Side-chain swaps in a minibinder against a DUF3253 domain-containing protein

The starting design was a helical minibinder of 77 residues, set with its first and third helices against a DUF3253 domain-containing protein from an Anaerolineales bacterium. All structures and binding effects described here were computed and await experimental testing.

Target sequence: MNEKPSRLHKQQKVKKKKKRLDEPVVIERIMALCHAVGPTKSITPQQVAAALDEEDWHSYLRPVRVAAAKLARDGRIEILRKGKPVDPDDFKGVIRLRLSSRDEEE

Starting binder sequence: DDDDDDDEFELFALYIGYKLLEYGKKKGLSIAEYPEEFKELFKFLKSLGAFSDKQLKSIKETFDDLIEDLKEEEESD

Folding the sequences together gives this model.
């Protein structure tokens, strides 16, 4: 039997887990869509999820929300609820994502 | 009882809400028609007993939030 860190099994597990849920890909898609609509408009997590996987978009709702929270903590976007920015560490329900004025690039 | 269970149902409620919006859009409903159009659906869901009162509230609140979100998007014009 191999030692604790199985080199081949670890790599295969990581690949399967990260195959379609790679956080940098989700982050890039959020930023791309936010830039496409511009700093005065917003997008929904469902729009991002559908752009990542049209057939199985509901499975991306959580990854998109997690990535959005990270982006908001970094000051790159704002998470909006009912049109108002909310705390990225404490939000629920229906939200929209919009470019932050600090990370605005034209 | 953990936040994980609430988070999973929240995502389900969002999924249901988006599907209802998709259905209403396909039927050509205006935003004002959504609450009345789905009133009977929510009464039916409650009568089924398949969801707890907390779960039904979450689904309805999520849908109401989605409708308000649509109203705000329209008013930004």
């Amino acid at each position: 039997m191999n030692e604790k860190p199985s080199r081949l099994h670890k790599q295969q597990k990581v690949k399967k887990k990260k195959k379609r849920l790679d956080e940098p890909v989700v982050i890039e898609r959020i930023m791309a869509l936010c830039h496409a609509v511009g700093p005065t408009k917003s997008i929904t997590p469902q729009q991002v999820a559908a752009a990542l996987d049209e057939e199985d978009w509901h499975s991306y709702l959580r990854p998109v929300r997690v990535a959005a929270a990270k982006l908001a903590r970094d000051g790159r976007i704002e998470i909006l609820r009912k049109g108002k920015p909310v705390d990225p560490d404490d939000f629920k329900g229906v939200i929209r994502l919009r470019l932050s004025s600090r990370d605005e690039e034209e | 009882d953990d936040d994980d269970d609430d988070d999973e149902f929240e995502l389900f409620a969002l999924y249901i809400g988006y599907k209802l919006l998709e259905y209403g859009k396909k039927k050509g409903l205006s935003i004002a028609e959504y609450p009345e159009e789905f009133k009977e659906l929510f009464k039916f869901l409650k009568s089924l007993g398949a969801f707890s009162d907390k779960q039904l509230k979450s689904i309805k609140e999520t849908f109401d939030d989605l409708i308000e979100d649509l109203k705000e998007e329209e008013e930004s014009d």

On the binder's first helix, Tyr15, Tyr18 and Lys19 gathered around the target's Trp57, with Tyr15 also reaching His58 and Tyr18 reaching Gln46. Binder Leu11 lay against target Arg62, and Glu10 formed a salt bridge with target Arg65. The target's loop residue Val94 was surrounded by binder Leu14, Asp65, Leu66 and Asp69. Along the third helix, Asp65 paired with the target's Arg81 and Lys82, and Asp69 and Glu73 with its Arg96. Each mutant was made from, and compared with, the best design at that point, called the parent.

The first mutant was D5E/L66F/E73Q. Binder Asp5 had no lasting contact, Leu66 rested on target Val94, and Glu73 was paired with target Arg96. The mutant was predicted to bind more tightly and became the parent. Glu5 stayed off the target, Phe66 kept the Val94 contact, and Gln73 only grazed Arg96. The larger ring may have filled the space beside Val94 better, though no swap was tested alone. The salt bridge from position 73 was evidently dispensable in this combination.

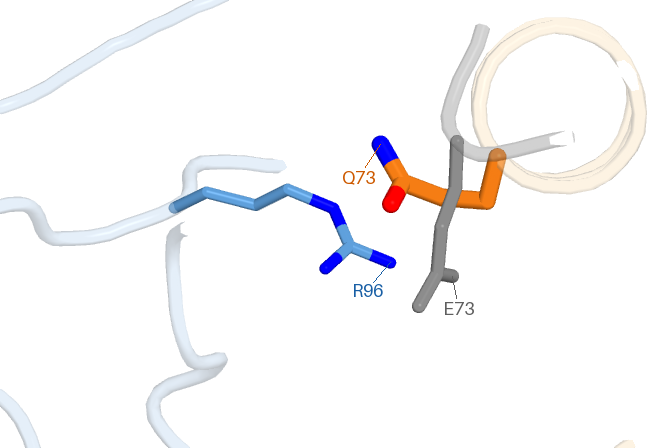
The E73Q swap beside target Arg96, with the old side chain in gray, the new one in orange and the target in blue. Only one of the repeated predictions is pictured each time, with dashes for its possible hydrogen bonds; some don't hold up in repeat predictions, and the text doesn't count them.

T62I/D65E altered two third-helix residues: Thr62, which brushed target Val94, and Asp65, which lay against Val94 and paired with Arg81. With these swaps, modelled engagement was enhanced, and both were carried forward. Ile62 settled against target Gly93. Glu65 kept the earlier contacts while adding packing against Lys82 and a hydrogen bond to the Val94 backbone. A glycine leaves room for a branched nonpolar neighbour, and glutamate reaches further than aspartate, so either swap could have helped.

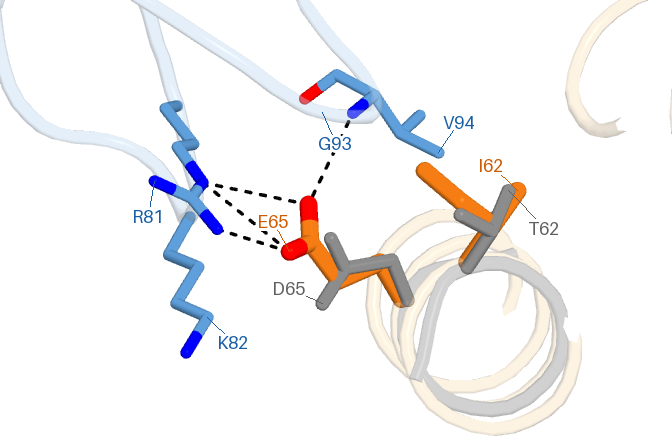
D65E and T62I with target Arg81, Lys82, Gly93 and Val94.

D77I replaced the binder's last residue, which made only glancing contact with target Lys41. The variant showed essentially unchanged predicted binding and was not kept. Ile77 found no stable partner, suggesting that the chain end contributed little.

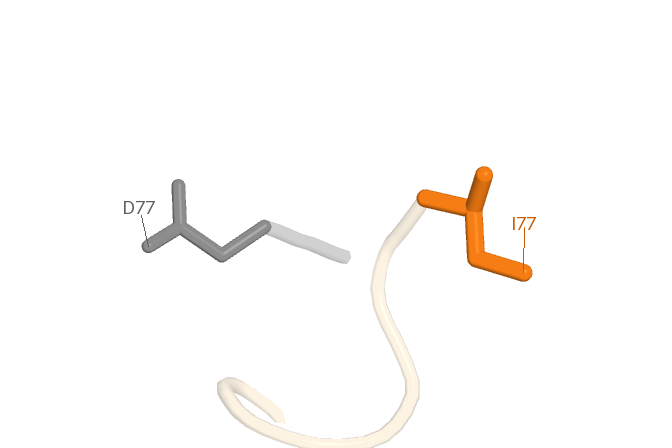
D77I, with the old binder laid onto the new pose and no target residue near enough to draw.

E72L changed a third-helix glutamate that lay against target Lys82. This form performed better than the parent in the predictions and took its place. Leu72 lay against the same lysine. The glutamate had formed no salt bridge there, and leucine was probably a better match for the hydrocarbon stretch of the lysine side chain.

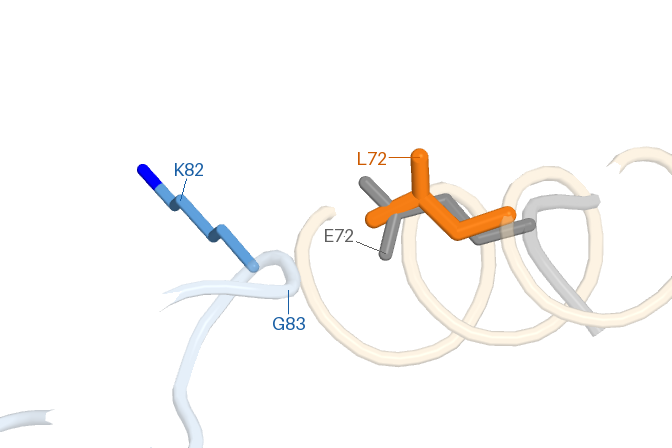
E72L beside target Lys82 and Gly83.

In D7Q/Y18H/I62F, the outgoing Asp7 skimmed target Arg62, Tyr18 by now touched Gln46, Trp57 and Leu61, and Ile62 covered Gly93. The mutant was predicted to bind far more loosely and was discarded. Gln7 lost its slight contact, but His18 and Phe62 retained their partners, and binder Leu14 gained contact with Gly93. The contacts therefore did not explain so large a loss. Histidine's smaller, more polar ring or crowding by phenylalanine might have been responsible.

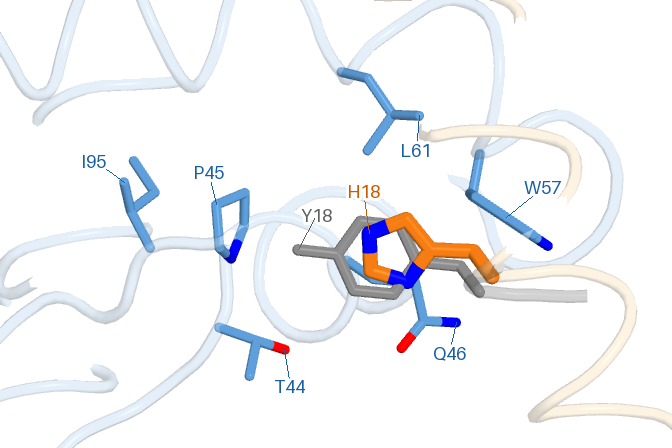
Y18H among target Thr44, Pro45, Gln46, Trp57, Leu61 and Ile95.

E10M removed a first-helix glutamate that paired with target Arg65, leaned on Lys92 and hydrogen-bonded to the Gly93 backbone. Engagement was expected to be preserved, and the parent stayed as it was. Met10 retained only the Lys92 contact. The polar bonds may have been worth little on balance, since charged groups must give up water to form them.

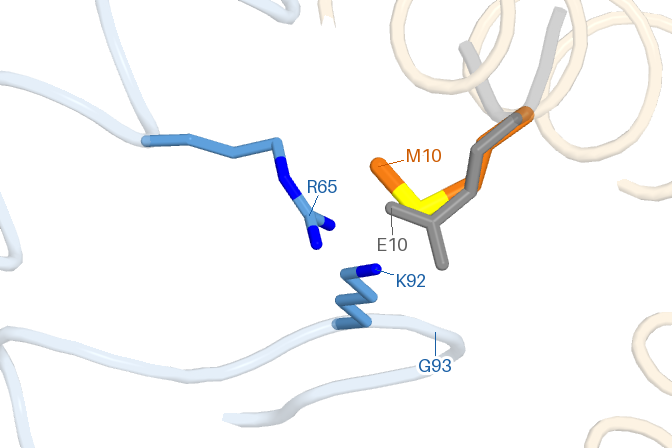
E10M with target Arg65, Lys92 and Gly93.

Y18F/E22K/E65N involved both helices. Tyr18 sat against target Gln46, Trp57 and Leu61, Glu22 lightly touched Gln46 and Trp57, and Glu65 engaged Arg81, Lys82 and Val94. The variant showed reduced predicted binding and was dropped. Phe18 exchanged Leu61 for Thr44, and Lys22 only brushed target Glu54 and Trp57. Asn65 still touched Val94 but lost the salt bridge, the backbone hydrogen bond and the Lys82 contact. Removing that charge was a plausible cause, although the other swaps may have shared in the loss.

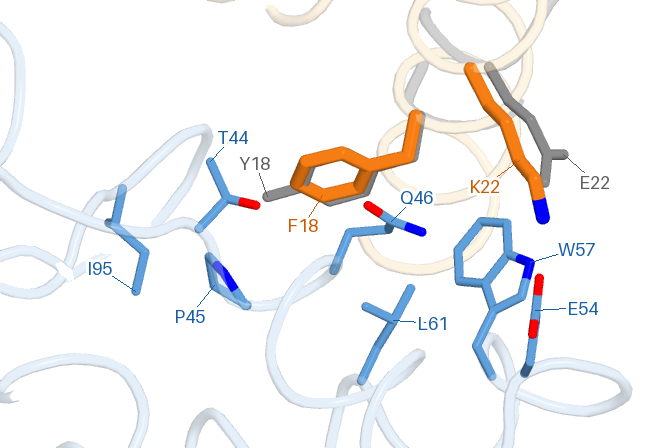
Y18F and E22K near target Thr44, Gln46, Glu54, Trp57 and Leu61.

E10F/L70A/E74A replaced Glu10, with its contacts to target Arg65, Lys92 and Gly93, and two third-helix residues that had no steady hold on the target. In the modelling, this form performed far worse than the parent and was set aside. Phe10 lay against Arg65 and Lys92, neither alanine engaged the target, and binder Glu65 gained contact with Gly93. Because methionine had been tolerated at position 10, loss of the salt bridge alone was an unlikely explanation. The rigid ring may have fitted poorly, or shortening Leu70 may have weakened the binder's own packing.

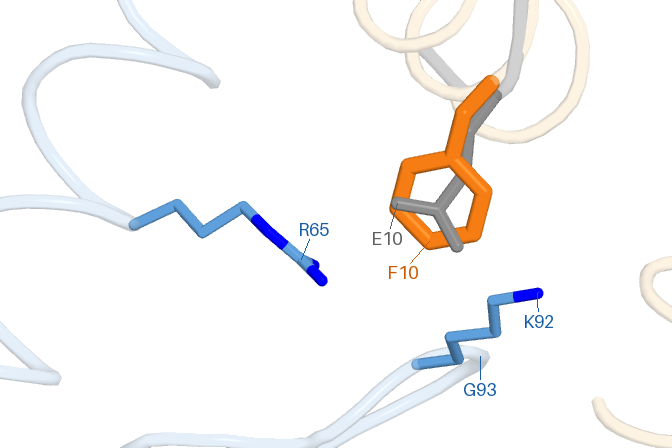
E10F near target Arg65, Lys92 and Gly93, with the old binder laid onto the new pose.

S52N altered a binder loop residue with no regular target contact. The mutant was predicted to bind much as the parent did and was not retained. Asn52 also stayed clear, as might be expected for a small polar exchange outside the interface.

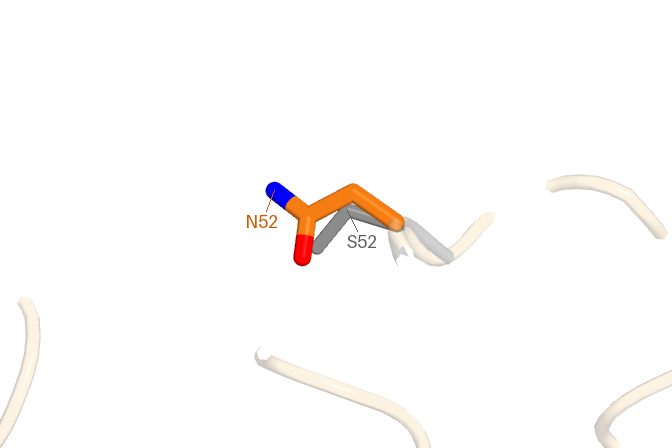
S52N, with no target residue close enough to be shown.

The next mutant was E8D/Y18S/E36I/E65D. Binder Glu8 grazed target Arg62, and Glu36, on the second helix, had no target partner. Tyr18 held its place against Gln46, Trp57 and Leu61, and Glu65 against Arg81, Lys82 and Val94. Computed engagement was severely impaired, and the parent was kept. Asp8 gained a salt bridge to Arg62, while Ile36 remained off the target. Ser18 touched and hydrogen-bonded to Gln46 but no longer reached Trp57 or Leu61. Asp65 kept its bonds to Arg81 and Val94 but lost Lys82. The missing aromatic surface at position 18 seemed the likeliest cost, though it was not isolated.

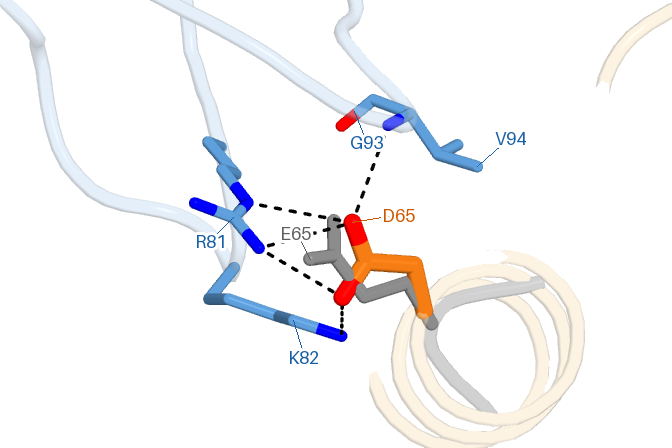
E65D with target Arg81, Lys82, Gly93 and Val94.

E65Y changed only the glutamate that paired with target Arg81, lay against Lys82 and Val94, and bonded to the Val94 backbone. The variant showed greatly reduced predicted binding and was rejected. Tyr65 touched all three residues but made neither the salt bridge nor the hydrogen bond. Together with the asparagine mutant, this suggested that the site called for a carboxylate, which a bulky neutral ring could not replace.

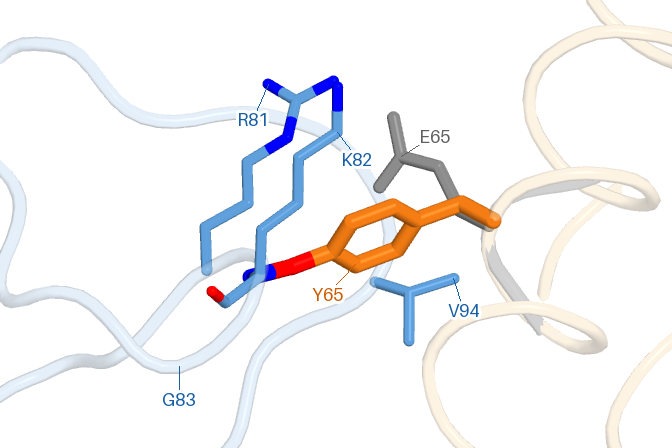
E65Y beside target Arg81, Lys82, Gly83 and Val94, with the old binder laid onto the new pose.

D53K reversed the charge of a third-helix residue that did not engage the target. This form was predicted to perform on a par with the parent, which remained in place. Lys53 made no lasting contact either, and was presumably too remote for its charge to matter.

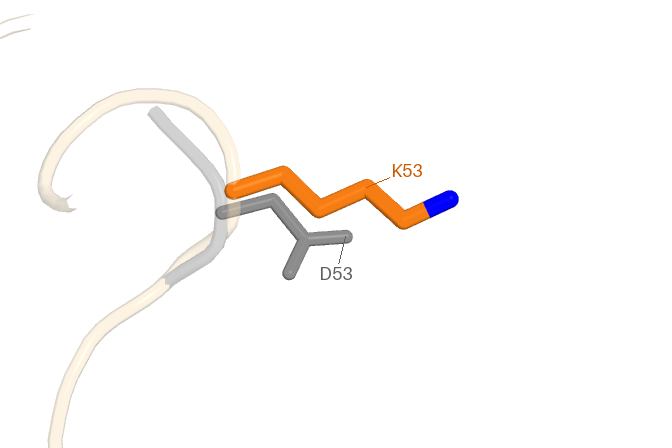
D53K, with no target residue within drawing distance.

F12Y added a hydroxyl to a first-helix ring that had no stable target contact. The mutant was predicted to bind about as tightly as the parent and was not adopted. Tyr12 likewise found no partner, so the hydroxyl apparently had nothing to offer the interface.

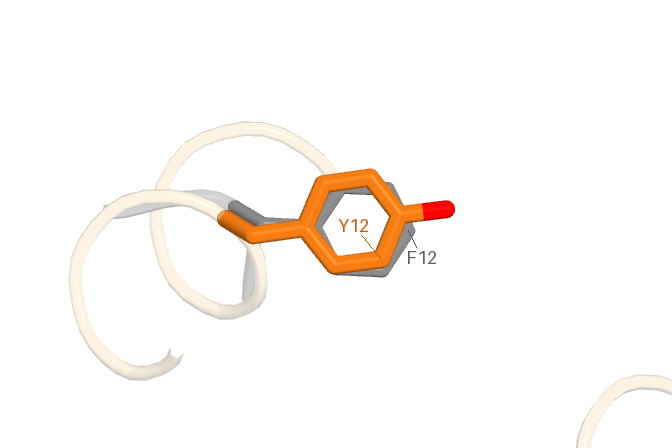
F12Y, with no target residue near enough to appear.

E8D/F12Y combined that swap at the noncontacting Phe12 with a shortening of Glu8, which brushed target Arg62. Engagement was expected to be preserved, and the parent was again unchanged. Tyr12 stayed off the target, while Asp8 formed a salt bridge with Arg62. As F12Y had been neutral alone, the new ion pair seemed to add little, perhaps because water competed for both charges.

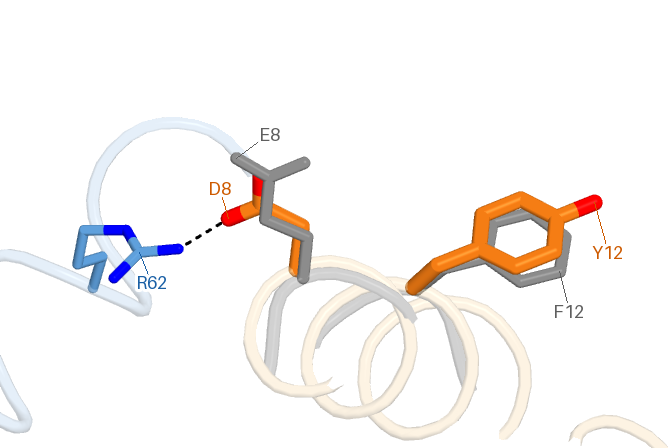
E8D and F12Y, shown with target Arg62.

In E8D/E10M/F44S/D77Q, the outgoing Glu8 skimmed target Arg62, and Glu10 engaged Arg65, Lys92 and Gly93. Neither Phe44, on the second helix, nor the terminal Asp77 had a steady target contact. The variant showed improved predicted binding and became the parent. Asp8 paired with Arg62, Met10 rested on Lys92, and Ser44 and Gln77 stayed clear of the target. Since E8D and E10M had each appeared neutral before, the contacts left the gain unexplained. It may have come from their combination or from an indirect effect of the other swaps.

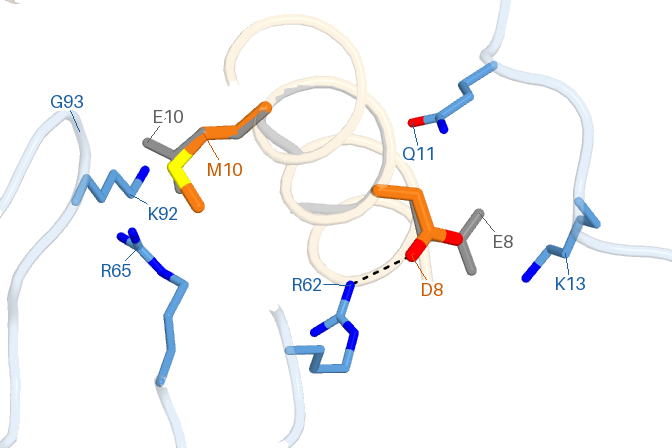
E10M and E8D with target Gln11, Lys13, Arg62, Arg65, Lys92 and Gly93, the old binder being laid onto the new pose.

F12Y/E68R altered the noncontacting Phe12 and a third-helix glutamate that lay against target Lys82. This form performed worse than the parent in the predictions and was discarded. Tyr12 again made no steady contact, while Arg68 placed a positive charge close to Lys82. Binder Glu65 gained Gly93 but lost Lys82, Tyr18 lost Leu61, and Glu22 lost a hydrogen bond it had acquired to Trp57. Given the earlier neutrality of F12Y, repulsion between Arg68 and Lys82 was the probable cause.

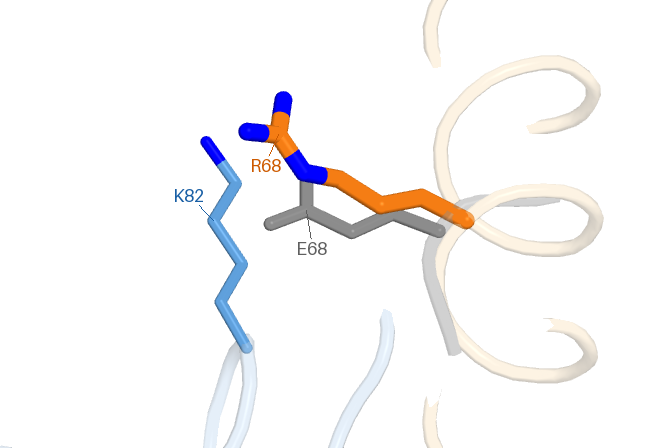
E68R beside target Lys82.

The best design overall carried D5E/E8D/E10M/F44S/T62I/D65E/L66F/E72L/E73Q/D77Q. It was predicted to bind far better than the starting design, and its interface was modelled with confidence.

Final binder sequence: DDDDEDDDFMLFALYIGYKLLEYGKKKGLSIAEYPEEFKELFKSLKSLGAFSDKQLKSIKEIFDEFIEDLKLQEESQ

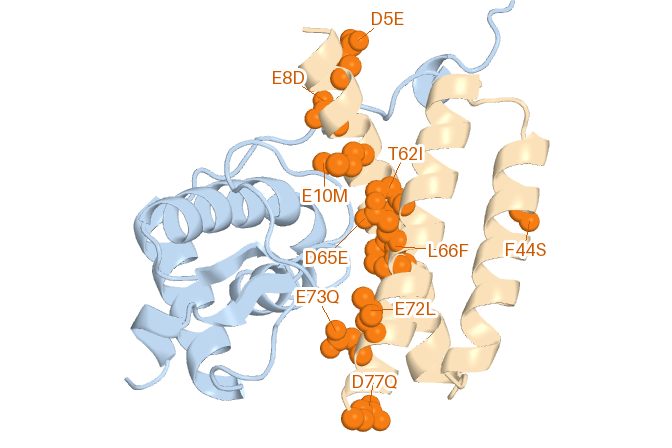
The final complex, with the target in pale blue, the binder in pale orange and the side chains that differed from the start as orange spheres.

Taken together, the predictions favoured a binder that gripped the target's Gly93 and Val94 loop with one helix and covered Trp57 with the other. On the third helix they favoured glutamate at position 65, reaching target Arg81 and the Val94 backbone, and leucine at 72 against Lys82. Nonpolar Ile62 and Phe66 suited Gly93 and Val94, although each arrived with other swaps. On the first helix they favoured keeping tyrosine at 18, since every mutant that replaced it lost ground, always in company with other changes. Binder Leu11, Leu14, Tyr15, Lys19 and Asp69 held their contacts from start to finish but were never varied.

Charge pairing was not uniformly useful. The salt bridges from positions 10 and 73 could be given up, one added at position 8 did little alone, and single swaps away from the interface made no evident difference. The predictions argued against a neutral residue at 65 and a positive charge at 68 beside target Lys82 and, less certainly, against a small side chain at 18 or phenylalanine at 10 or 62.